The target is an XRE family transcriptional regulator from bacteria.

Target sequence: MNEPLTEHLLSELVNSPDPKAFVESRTFDAPTLTEYLNRLLQDRGMKYKEVARAADLDETYAWYIFAGRRNPTRNKLLQIAFGMRLTVQETQRLLQAGGISRLYPKNRRDAIIIYSLQKGATLLQAEGELYGFGEQTIIEN

Starting antibody Fv, with the heavy chain (HC) and light chain (LC) each numbered sequentially: VH: EVQLVESGGGLVQPGRSLKLSCLASGSSISDFQLKWIRQAPGKGLEWVASIFPSSDKIYYADTVKGRFTISRDNARNTLYLQMTSLRSEDTALYYCAAFWFGRGGRLRGFWGPGTVVTVSS VL: EIVLTQSPTTMAASPGEKVTLNCLASSSIYMITWYQQKSGASPKLWIYGSSRLASGVPNRFSGSGSGTSYSLAISSMEAEDVATYYCLHHSRYGRWTFGAGTKLELK

Predicted complex (target, then binder):
């Protein structure tokens, strides 16, 4: 969901003469985390095992995430984003689907992550940038 | 196994220039964060400069900014430190160091043996 | 700018003793890195991320701390642990700041 659509819906709701009716009359189609993750796998022709390897995740834990049996942290979703080589937009949707705060470009750690995704950096390349700037790394081992 | 070897140190008079080199072997330096660190005789460690893999992120200690230039040549697997306007306070053993993240998100770091720079009349 | 104060400046320990080396930051920081330097040798990465042991570091070593107070501990001193230990802070702007070091000697 991009910013203009969100602002439009917010304005429509705020200005509604009957906000309860607005909510009741609309279909809210945002995918669950599991639905979005599996769509991304399908679109890329990837298996969760391949993602786990590229994301430096334990395979069993990755299965739990893709099966909807674990609530991953922000950092775990970022590992997946790099492992699947997601765009910035896809990564923002992934975080949102997980109910987790989006990457915020005025936060320096997040700006480094955004830049790394934009240039197609690997997870380990992003780790190096974060470490070098004294920011918290993504892999929490 | 990654190895780093510094060269180019020597005895120079104040105000002169030196160029240090650090040749890496055992792996490409393309993804390495590279640094110069120095240690004056009998003293602790002092960071001098850093260059990130992109080569567009370069940082210097305030004591050397404007006088020293760090650069890298990934094709030759070499890190450089161009030093100008040298002062007696720059006398030290100069280390090059490389840092990267390996499998499991584990930090790897390796330092060369260093090259001695003596600035004296 | 962050100043790291290491204490004690010099410490002696007998084989088998527990050793604790301290690093105090002038203001709150997110993490610390420790280096070991033996006499006549290059520094070696020892502990990073405040508590993660670098490759090849014996399990008798540990790191801990948060905020302004950080430490490196050795559960049982061995002769090979004789070295100078430096703490290091990575600033937000790519700058590195070392402490002055603690020299650990065998008693």
């Amino acid at each position: 969901m991009n910013e203009p659509l969100t602002e439009h819906l917010l304005s429509e709701l705020v200005n509604s003469p009957d906000p309860k009716a607005f909510v009741e009359s609309r279909t809210f189609d945002a995918p669950t985390l599991t639905e979005y993750l599996n769509r991304l796998l399908q679109d890329r022709g990837m298996k969760y095992k391949e993602v786990a390897r590229a994301a430096d995740l334990d395979e069993t834990y990755a299965w739990y995430i893709f099966a909807g049996r674990r609530n991953p942290t922000r950092n775990k979703l970022l590992q997946i984003a790099f492992g699947m080589r997601l765009t910035v937009q896809e990564t923002q949707r992934l975080l949102q689907a997980g109910g987790i705060s989006r990457l915020y470009p005025k936060n320096r750690r997040d700006a480094i992550i955004i830049y790394s995704l934009q240039k197609g950096a690997t997870l380990l390349q992003a780790e190096g940038e974060l470490y070098g700037f004294g920011e918290q790394t993504i892999i929490e081992n | 196994e990654v190895q780093l070897v510094e060269s180019g140190g020597g005895l120079v008079q104040p105000g002169r220039s030196l160029k240090l080199s650090c040749l890496a072997s055992g792996s490409s330096i393309s993804d390495f964060q590279l640094k110069w660190i120095r240690q004056a005789p009998g003293k602790g460690l002092e960071w001098v400069a850093s260059i990130f893999p992109s080569s567009d992120k370069i940082y210097y200690a305030d004591t050397v900014k404007g006088r020293f230039t760090i650069s890298r040549d990934n094709a030759r697997n070499t890190l450089y430190l161009q030093m100008t306007s040298l002062r007696s306070e720059d006398t030290a053993l100069y280390y090059c160091a490389a840092f990267w993240f390996g499998r499991g998100g584990r930090l790897r770091g390796f330092w060369g043996p260093g090259t001695v720079v003596t600035v004296s009349s | 700018e962050i100043v790291l104060t290491q204490s004690p400046t010099t410490m002696a320990a007998s084989p088998g003793e527990k050793v604790t080396l301290n690093c105090l930051a002038s203001s709150s920081i997110y993490m610390i890195t420790w280096y070991q330097q033996k006499s006549g040798a290059s520094p070696k990465l020892w502990i990073y991320g405040s508590s993660r042991l670098a490759s090849g570091v014996p399990n008798r070593f540990s790191g801990s701390g948060s905020g302004t107070s950080y430490s490196l501990a050795i559960s049982s001193m061995e002769a090979e642990d004789v070295a100078t230990y430096y703490c290091l802070h990575h600033s937000r702007y790519g700058r590195w700041t070392f402490g002055a070091g603690t020299k650990l000697e065998l008693k």

All structures and outcomes here are computational predictions, and none has been tested in the lab.

The variant HC K57F scores above the starting design. In CDR-H2, the lysine forms a salt bridge with target E129 and lies against F133. Phenylalanine gives up the salt bridge but touches both F133 and Y115, while neighboring HC D56 gains a hydrogen bond to Y115. This aromatic patch seems to suit a hydrophobic side chain better than a charged one. The variant becomes the parent sequence.

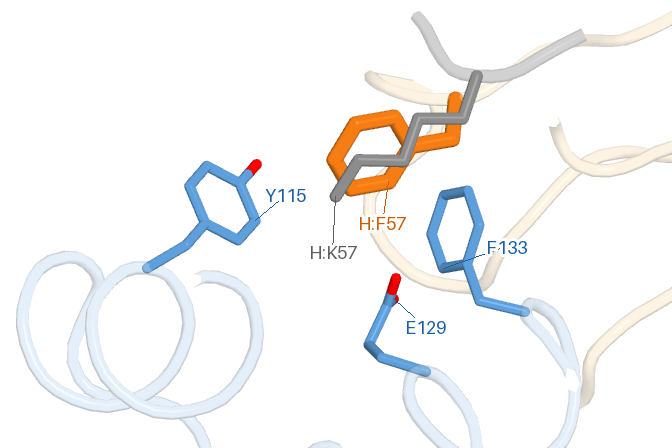
HC K57F with target Y115, E129 and F133, showing the old side chain in gray, the new one in orange and target residues in blue. Dashes in these pictures mark polar contacts in a single prediction; the text counts only contacts that most of the models share.

Combining HC Q33S, R103Y and L107W scores far below the parent sequence. In the parent, HC Q33 hydrogen bonds to the backbone of target G128, HC R103 grazes target R53 and D56, and HC L107 rests on target Y131. The variant cannot be placed on the target with confidence, so the loss can't be traced to any one substitution.

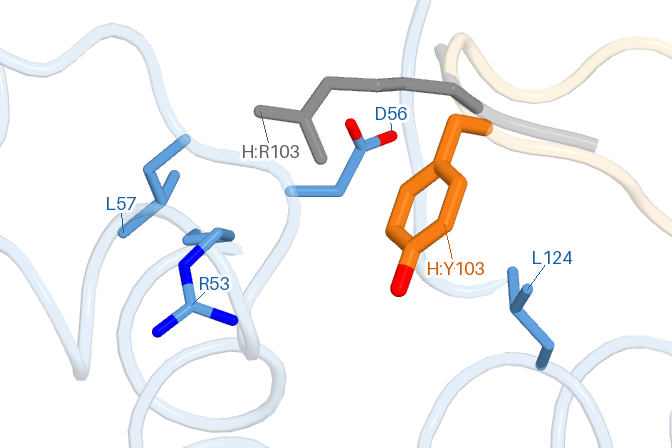
HC R103Y with target R53, D56, L57 and L124.

HC L107R also scores far below the parent. This CDR-H3 leucine offers a compact, nonpolar surface to target Y131, and with arginine there the model finds no reliable binding arrangement. A long, charged side chain is probably hard to accommodate beside that ring.

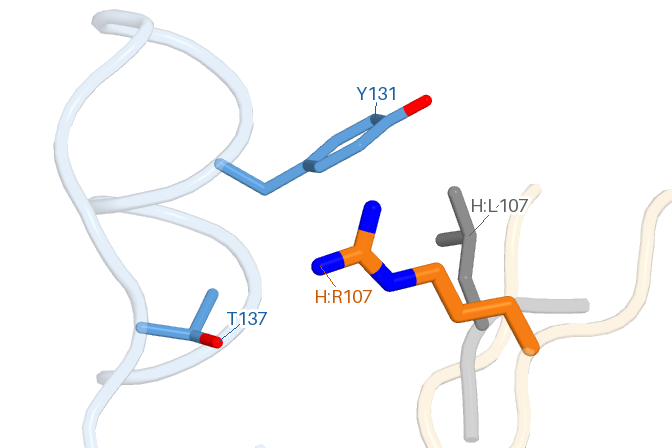
HC L107R with target Y131 and T137.

With HC Q33N, F101W and R103P, the design scores below the parent. Asparagine preserves the hydrogen bond to target G128, and proline only brushes target D56. In CDR-H3, tryptophan keeps the phenylalanine's contacts with target E127 and Y131 and reaches T137, but loses L124 and G128. A new bond from the HC S54 backbone to target E129 does not rescue the variant. The larger ring may fit poorly, or proline may distort the loop.

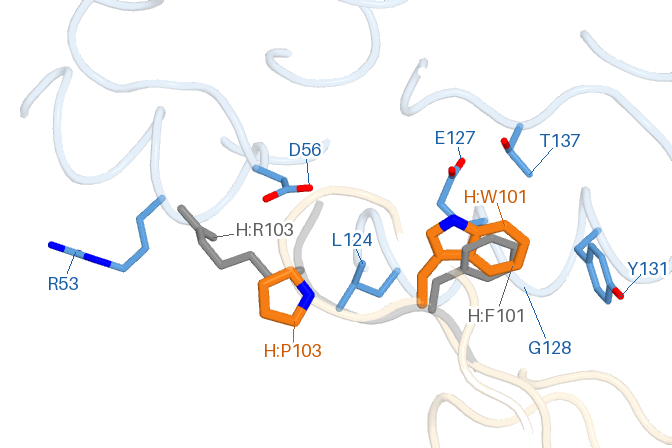
HC F101W and R103P with target R53, D56, L124, E127, G128, Y131 and T137.

LC R52V scores about level with the parent, which stays in place. The CDR-L2 arginine only skims target I139 and N141, and valine skims N141 alone. Neither charge nor length seems to count for much at this edge.

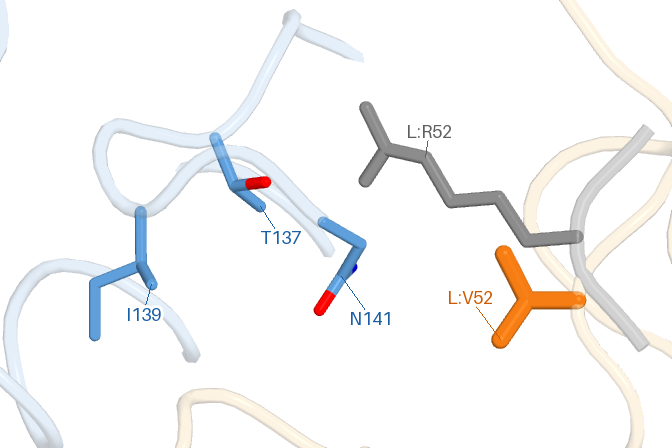
LC R52V with target T137, I139 and N141.

For HC R103L, the score is essentially unchanged, and the substitution is not kept. Faint contacts with target R53 and D56 give way to an equally faint one with L124. Losing this arginine is therefore unlikely, by itself, to explain the earlier combinations.

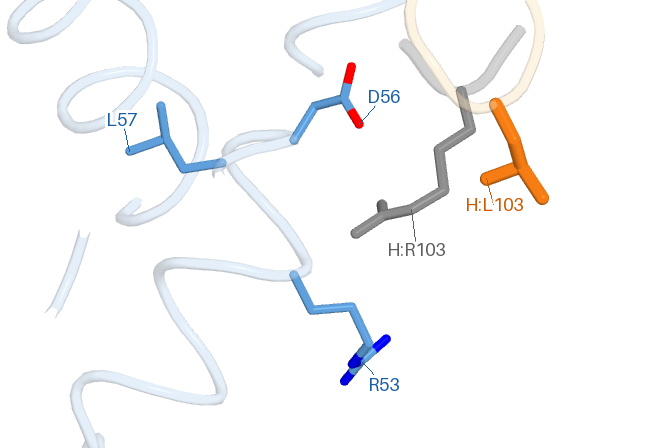
HC R103L with target R53, D56 and L57.

LC M31F scores above the parent and is carried forward. The CDR-L1 methionine lies against target G134, whereas phenylalanine covers Y131, G134 and E135. Glycine leaves the target backbone exposed, and a flat ring can plausibly settle over it while reaching the nearby tyrosine.

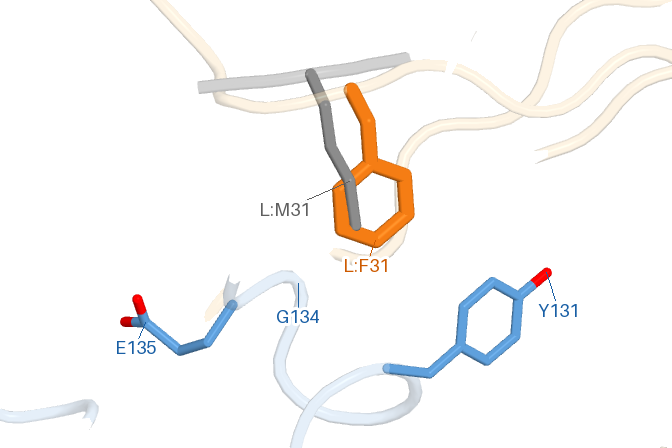
LC M31F with target Y131, G134 and E135.

HC G102T scores far above the parent, and that variant takes its place. Direct contacts hardly explain the gain: glycine grazes target L124, and threonine grazes L124 and D56. Next door, however, HC R103 gains a hydrogen bond to the backbone of target R53. Replacing a flexible glycine with a beta-branched residue may hold CDR-H3 in a shape that suits the target.

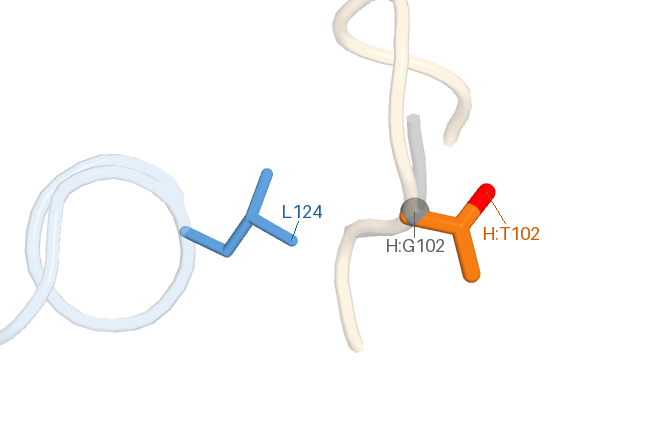
HC G102T with target L124.

The variant HC Y59V scores below the parent. The CDR-H2 tyrosine leans on target F133, while valine makes no lasting contact, presumably because it is too short. LC R92 also stops packing against target R108, and a new hydrogen bond from LC H90 to target Y131 does not make up the difference.

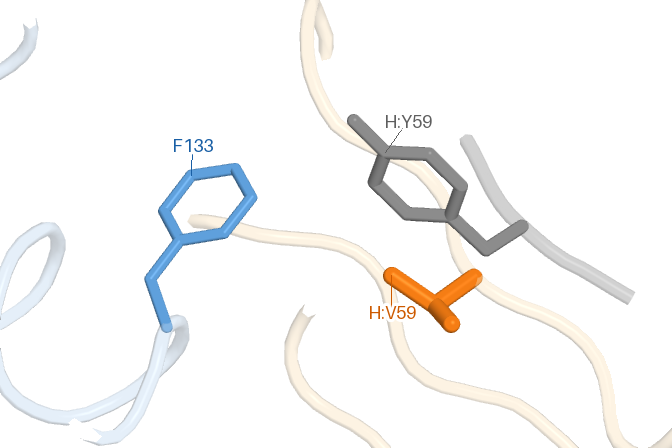
HC Y59V with target F133.

Together, HC D31E, F52V and P53K score far below the parent. Glutamate loses the aspartate's hydrogen bond to target Q125. Valine still touches target F133, but not E129 or G132 as phenylalanine does. Lysine reaches target Q125 from a position where proline has no stable contact. The bond from HC Q33 to target G128 and the salt bridge from HC D56 to target K119 also disappear. The disruption spans CDR-H1 and CDR-H2, and no single substitution can be blamed.

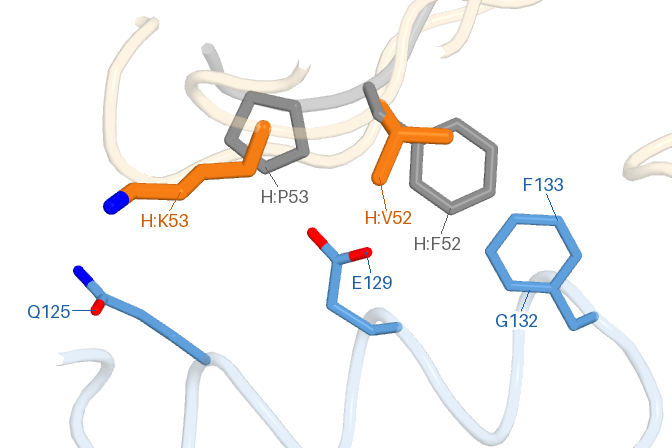
HC F52V and P53K with target Q125, E129, G132 and F133.

HC F101Y scores far below the parent. Tyrosine keeps the contacts with target E127, G128 and Y131 but loses T137. Target Y131 also trades a hydrogen bond with LC T33 for one with LC H90. These shifts look modest for so large a drop, but they suggest a closely fitted site with little tolerance for an added hydroxyl.

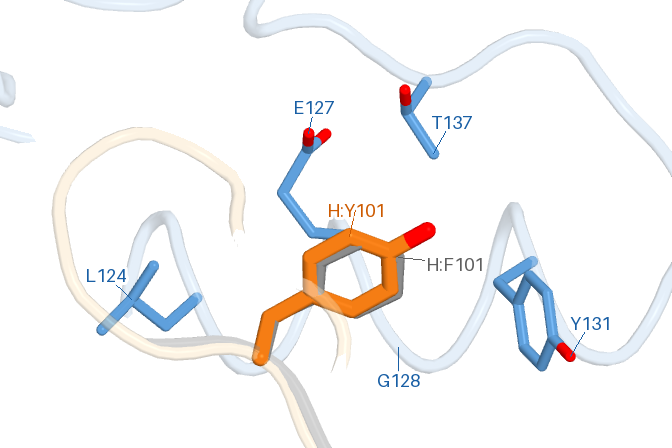
HC F101Y with target L124, E127, G128, Y131 and T137.

LC Y93S scores much like the parent and is set aside. This CDR-L3 tyrosine has only glancing contact with target R108 and F133, and serine retains the one with R108. Although HC F101 loses touch with target T137, the LC ring appears dispensable.

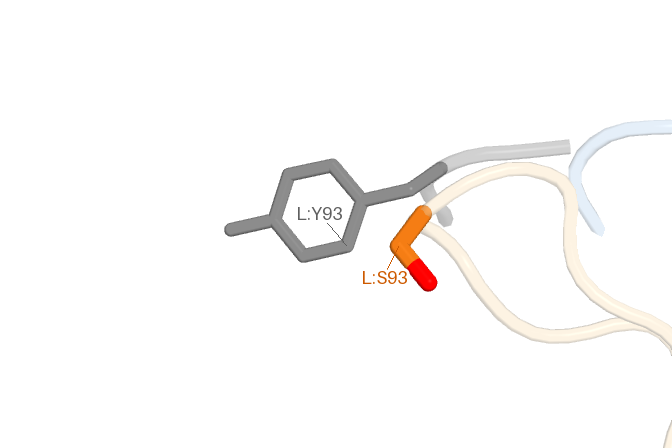
LC Y93S, with no target residue close enough to be drawn.

A variant with HC P53S, HC S54A and LC Y30N scores above the parent and replaces it. The HC changes make little contact: serine 53 now brushes target E129, and position 54 skims K119 before and after. HC D31 also packs less against target Q125. In CDR-L1, tyrosine's packing against target E135 and Q136 gives way to hydrogen bonds, from asparagine to the G134 backbone and from its own backbone to Q136. A small polar residue may suit this target loop, though the credit belongs to the set as a whole.

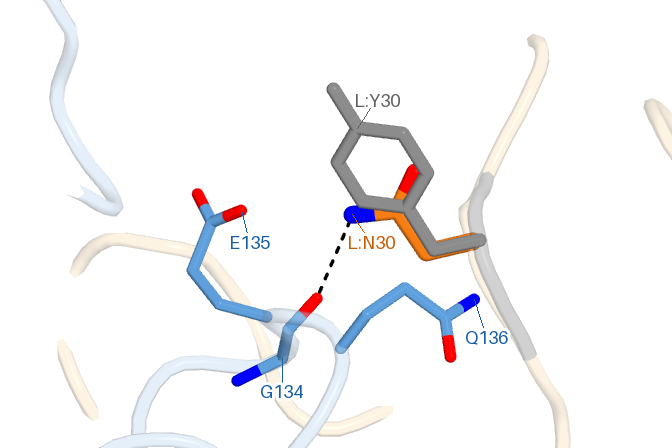
LC Y30N with target G134, E135 and Q136.

The combination of HC F101L, LC R52K and LC G94I scores far below the parent. Leucine touches only target E127, giving up G128, Y131 and T137, and the LC G49 backbone loses its hydrogen bond to Y131. Neither residue at LC 52 makes a sustained contact. In CDR-L3, isoleucine presses against target F133, which glycine only grazes, and LC W96 gains contact with target G132. Losing the HC F101 ring is a likely cause, though crowding from isoleucine could contribute.

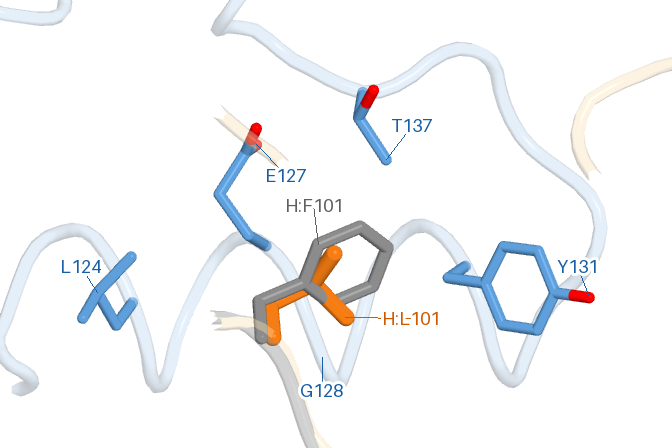
HC F101L with target L124, E127, G128, Y131 and T137.

HC F57I scores on a par with the parent and is not adopted. Isoleucine stays against target F133, but both it and HC D56 lose contact with target Y115. HC Q33 switches its hydrogen bond from target G128 to E129, which also gains bonds from the backbones of HC S53 and A54. These may offset the losses, and position 57 does not seem to need a ring.

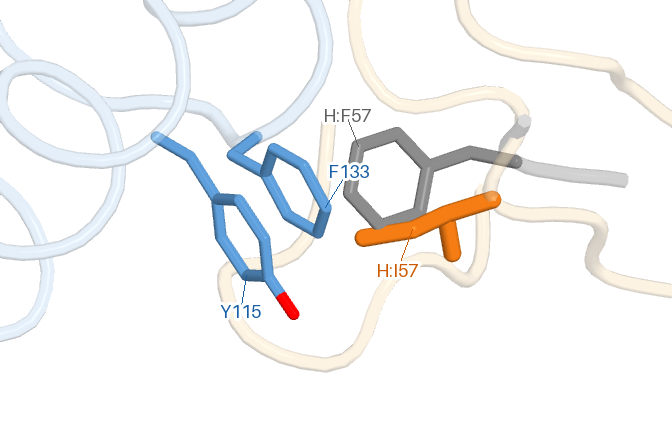
HC F57I with target Y115 and F133.

The best design carries HC P53S, S54A, K57F and G102T with LC Y30N and M31F. It scores far above the starting design, and its interface is predicted with confidence.

Final sequence: VH: EVQLVESGGGLVQPGRSLKLSCLASGSSISDFQLKWIRQAPGKGLEWVASIFSASDFIYYADTVKGRFTISRDNARNTLYLQMTSLRSEDTALYYCAAFWFTRGGRLRGFWGPGTVVTVSS VL: EIVLTQSPTTMAASPGEKVTLNCLASSSINFITWYQQKSGASPKLWIYGSSRLASGVPNRFSGSGSGTSYSLAISSMEAEDVATYYCLHHSRYGRWTFGAGTKLELK

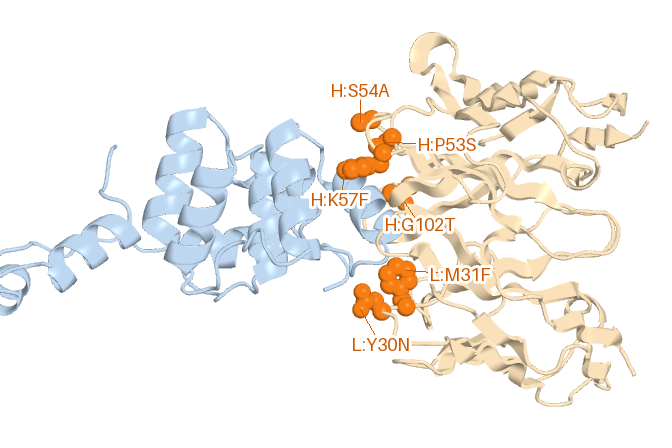
The final complex, with the target in pale blue, the binder in pale orange and side chains that differ from the start as orange spheres.

The predictions favor a binder that surrounds target Y131 and F133, near the end of a helix, with mostly hydrophobic side chains. Around Y131, they favor phenylalanine at HC 101 and LC 31 and leucine at HC 107, supported by HC F99 and hydrogen bonds from LC T33, G49 and H90. Around F133, they favor a nonpolar residue at HC 57 and the reach of tyrosine at HC 59, alongside HC F52. In CDR-H3, threonine is strongly preferred to glycine at HC 102.

Polar contacts complete the modelled interface: HC D31 with target Q125, HC Q33 with G128, HC D56 with Y115 and K119, HC R103 and G104 with target D56, and LC N30 with G134 and Q136. LC 52 and LC 93 look forgiving, as does HC 103 before the change at HC 102. The predictions argue against arginine at HC 107, a short side chain at HC 59 and, above all, replacing HC F101, where even one extra hydroxyl is costly.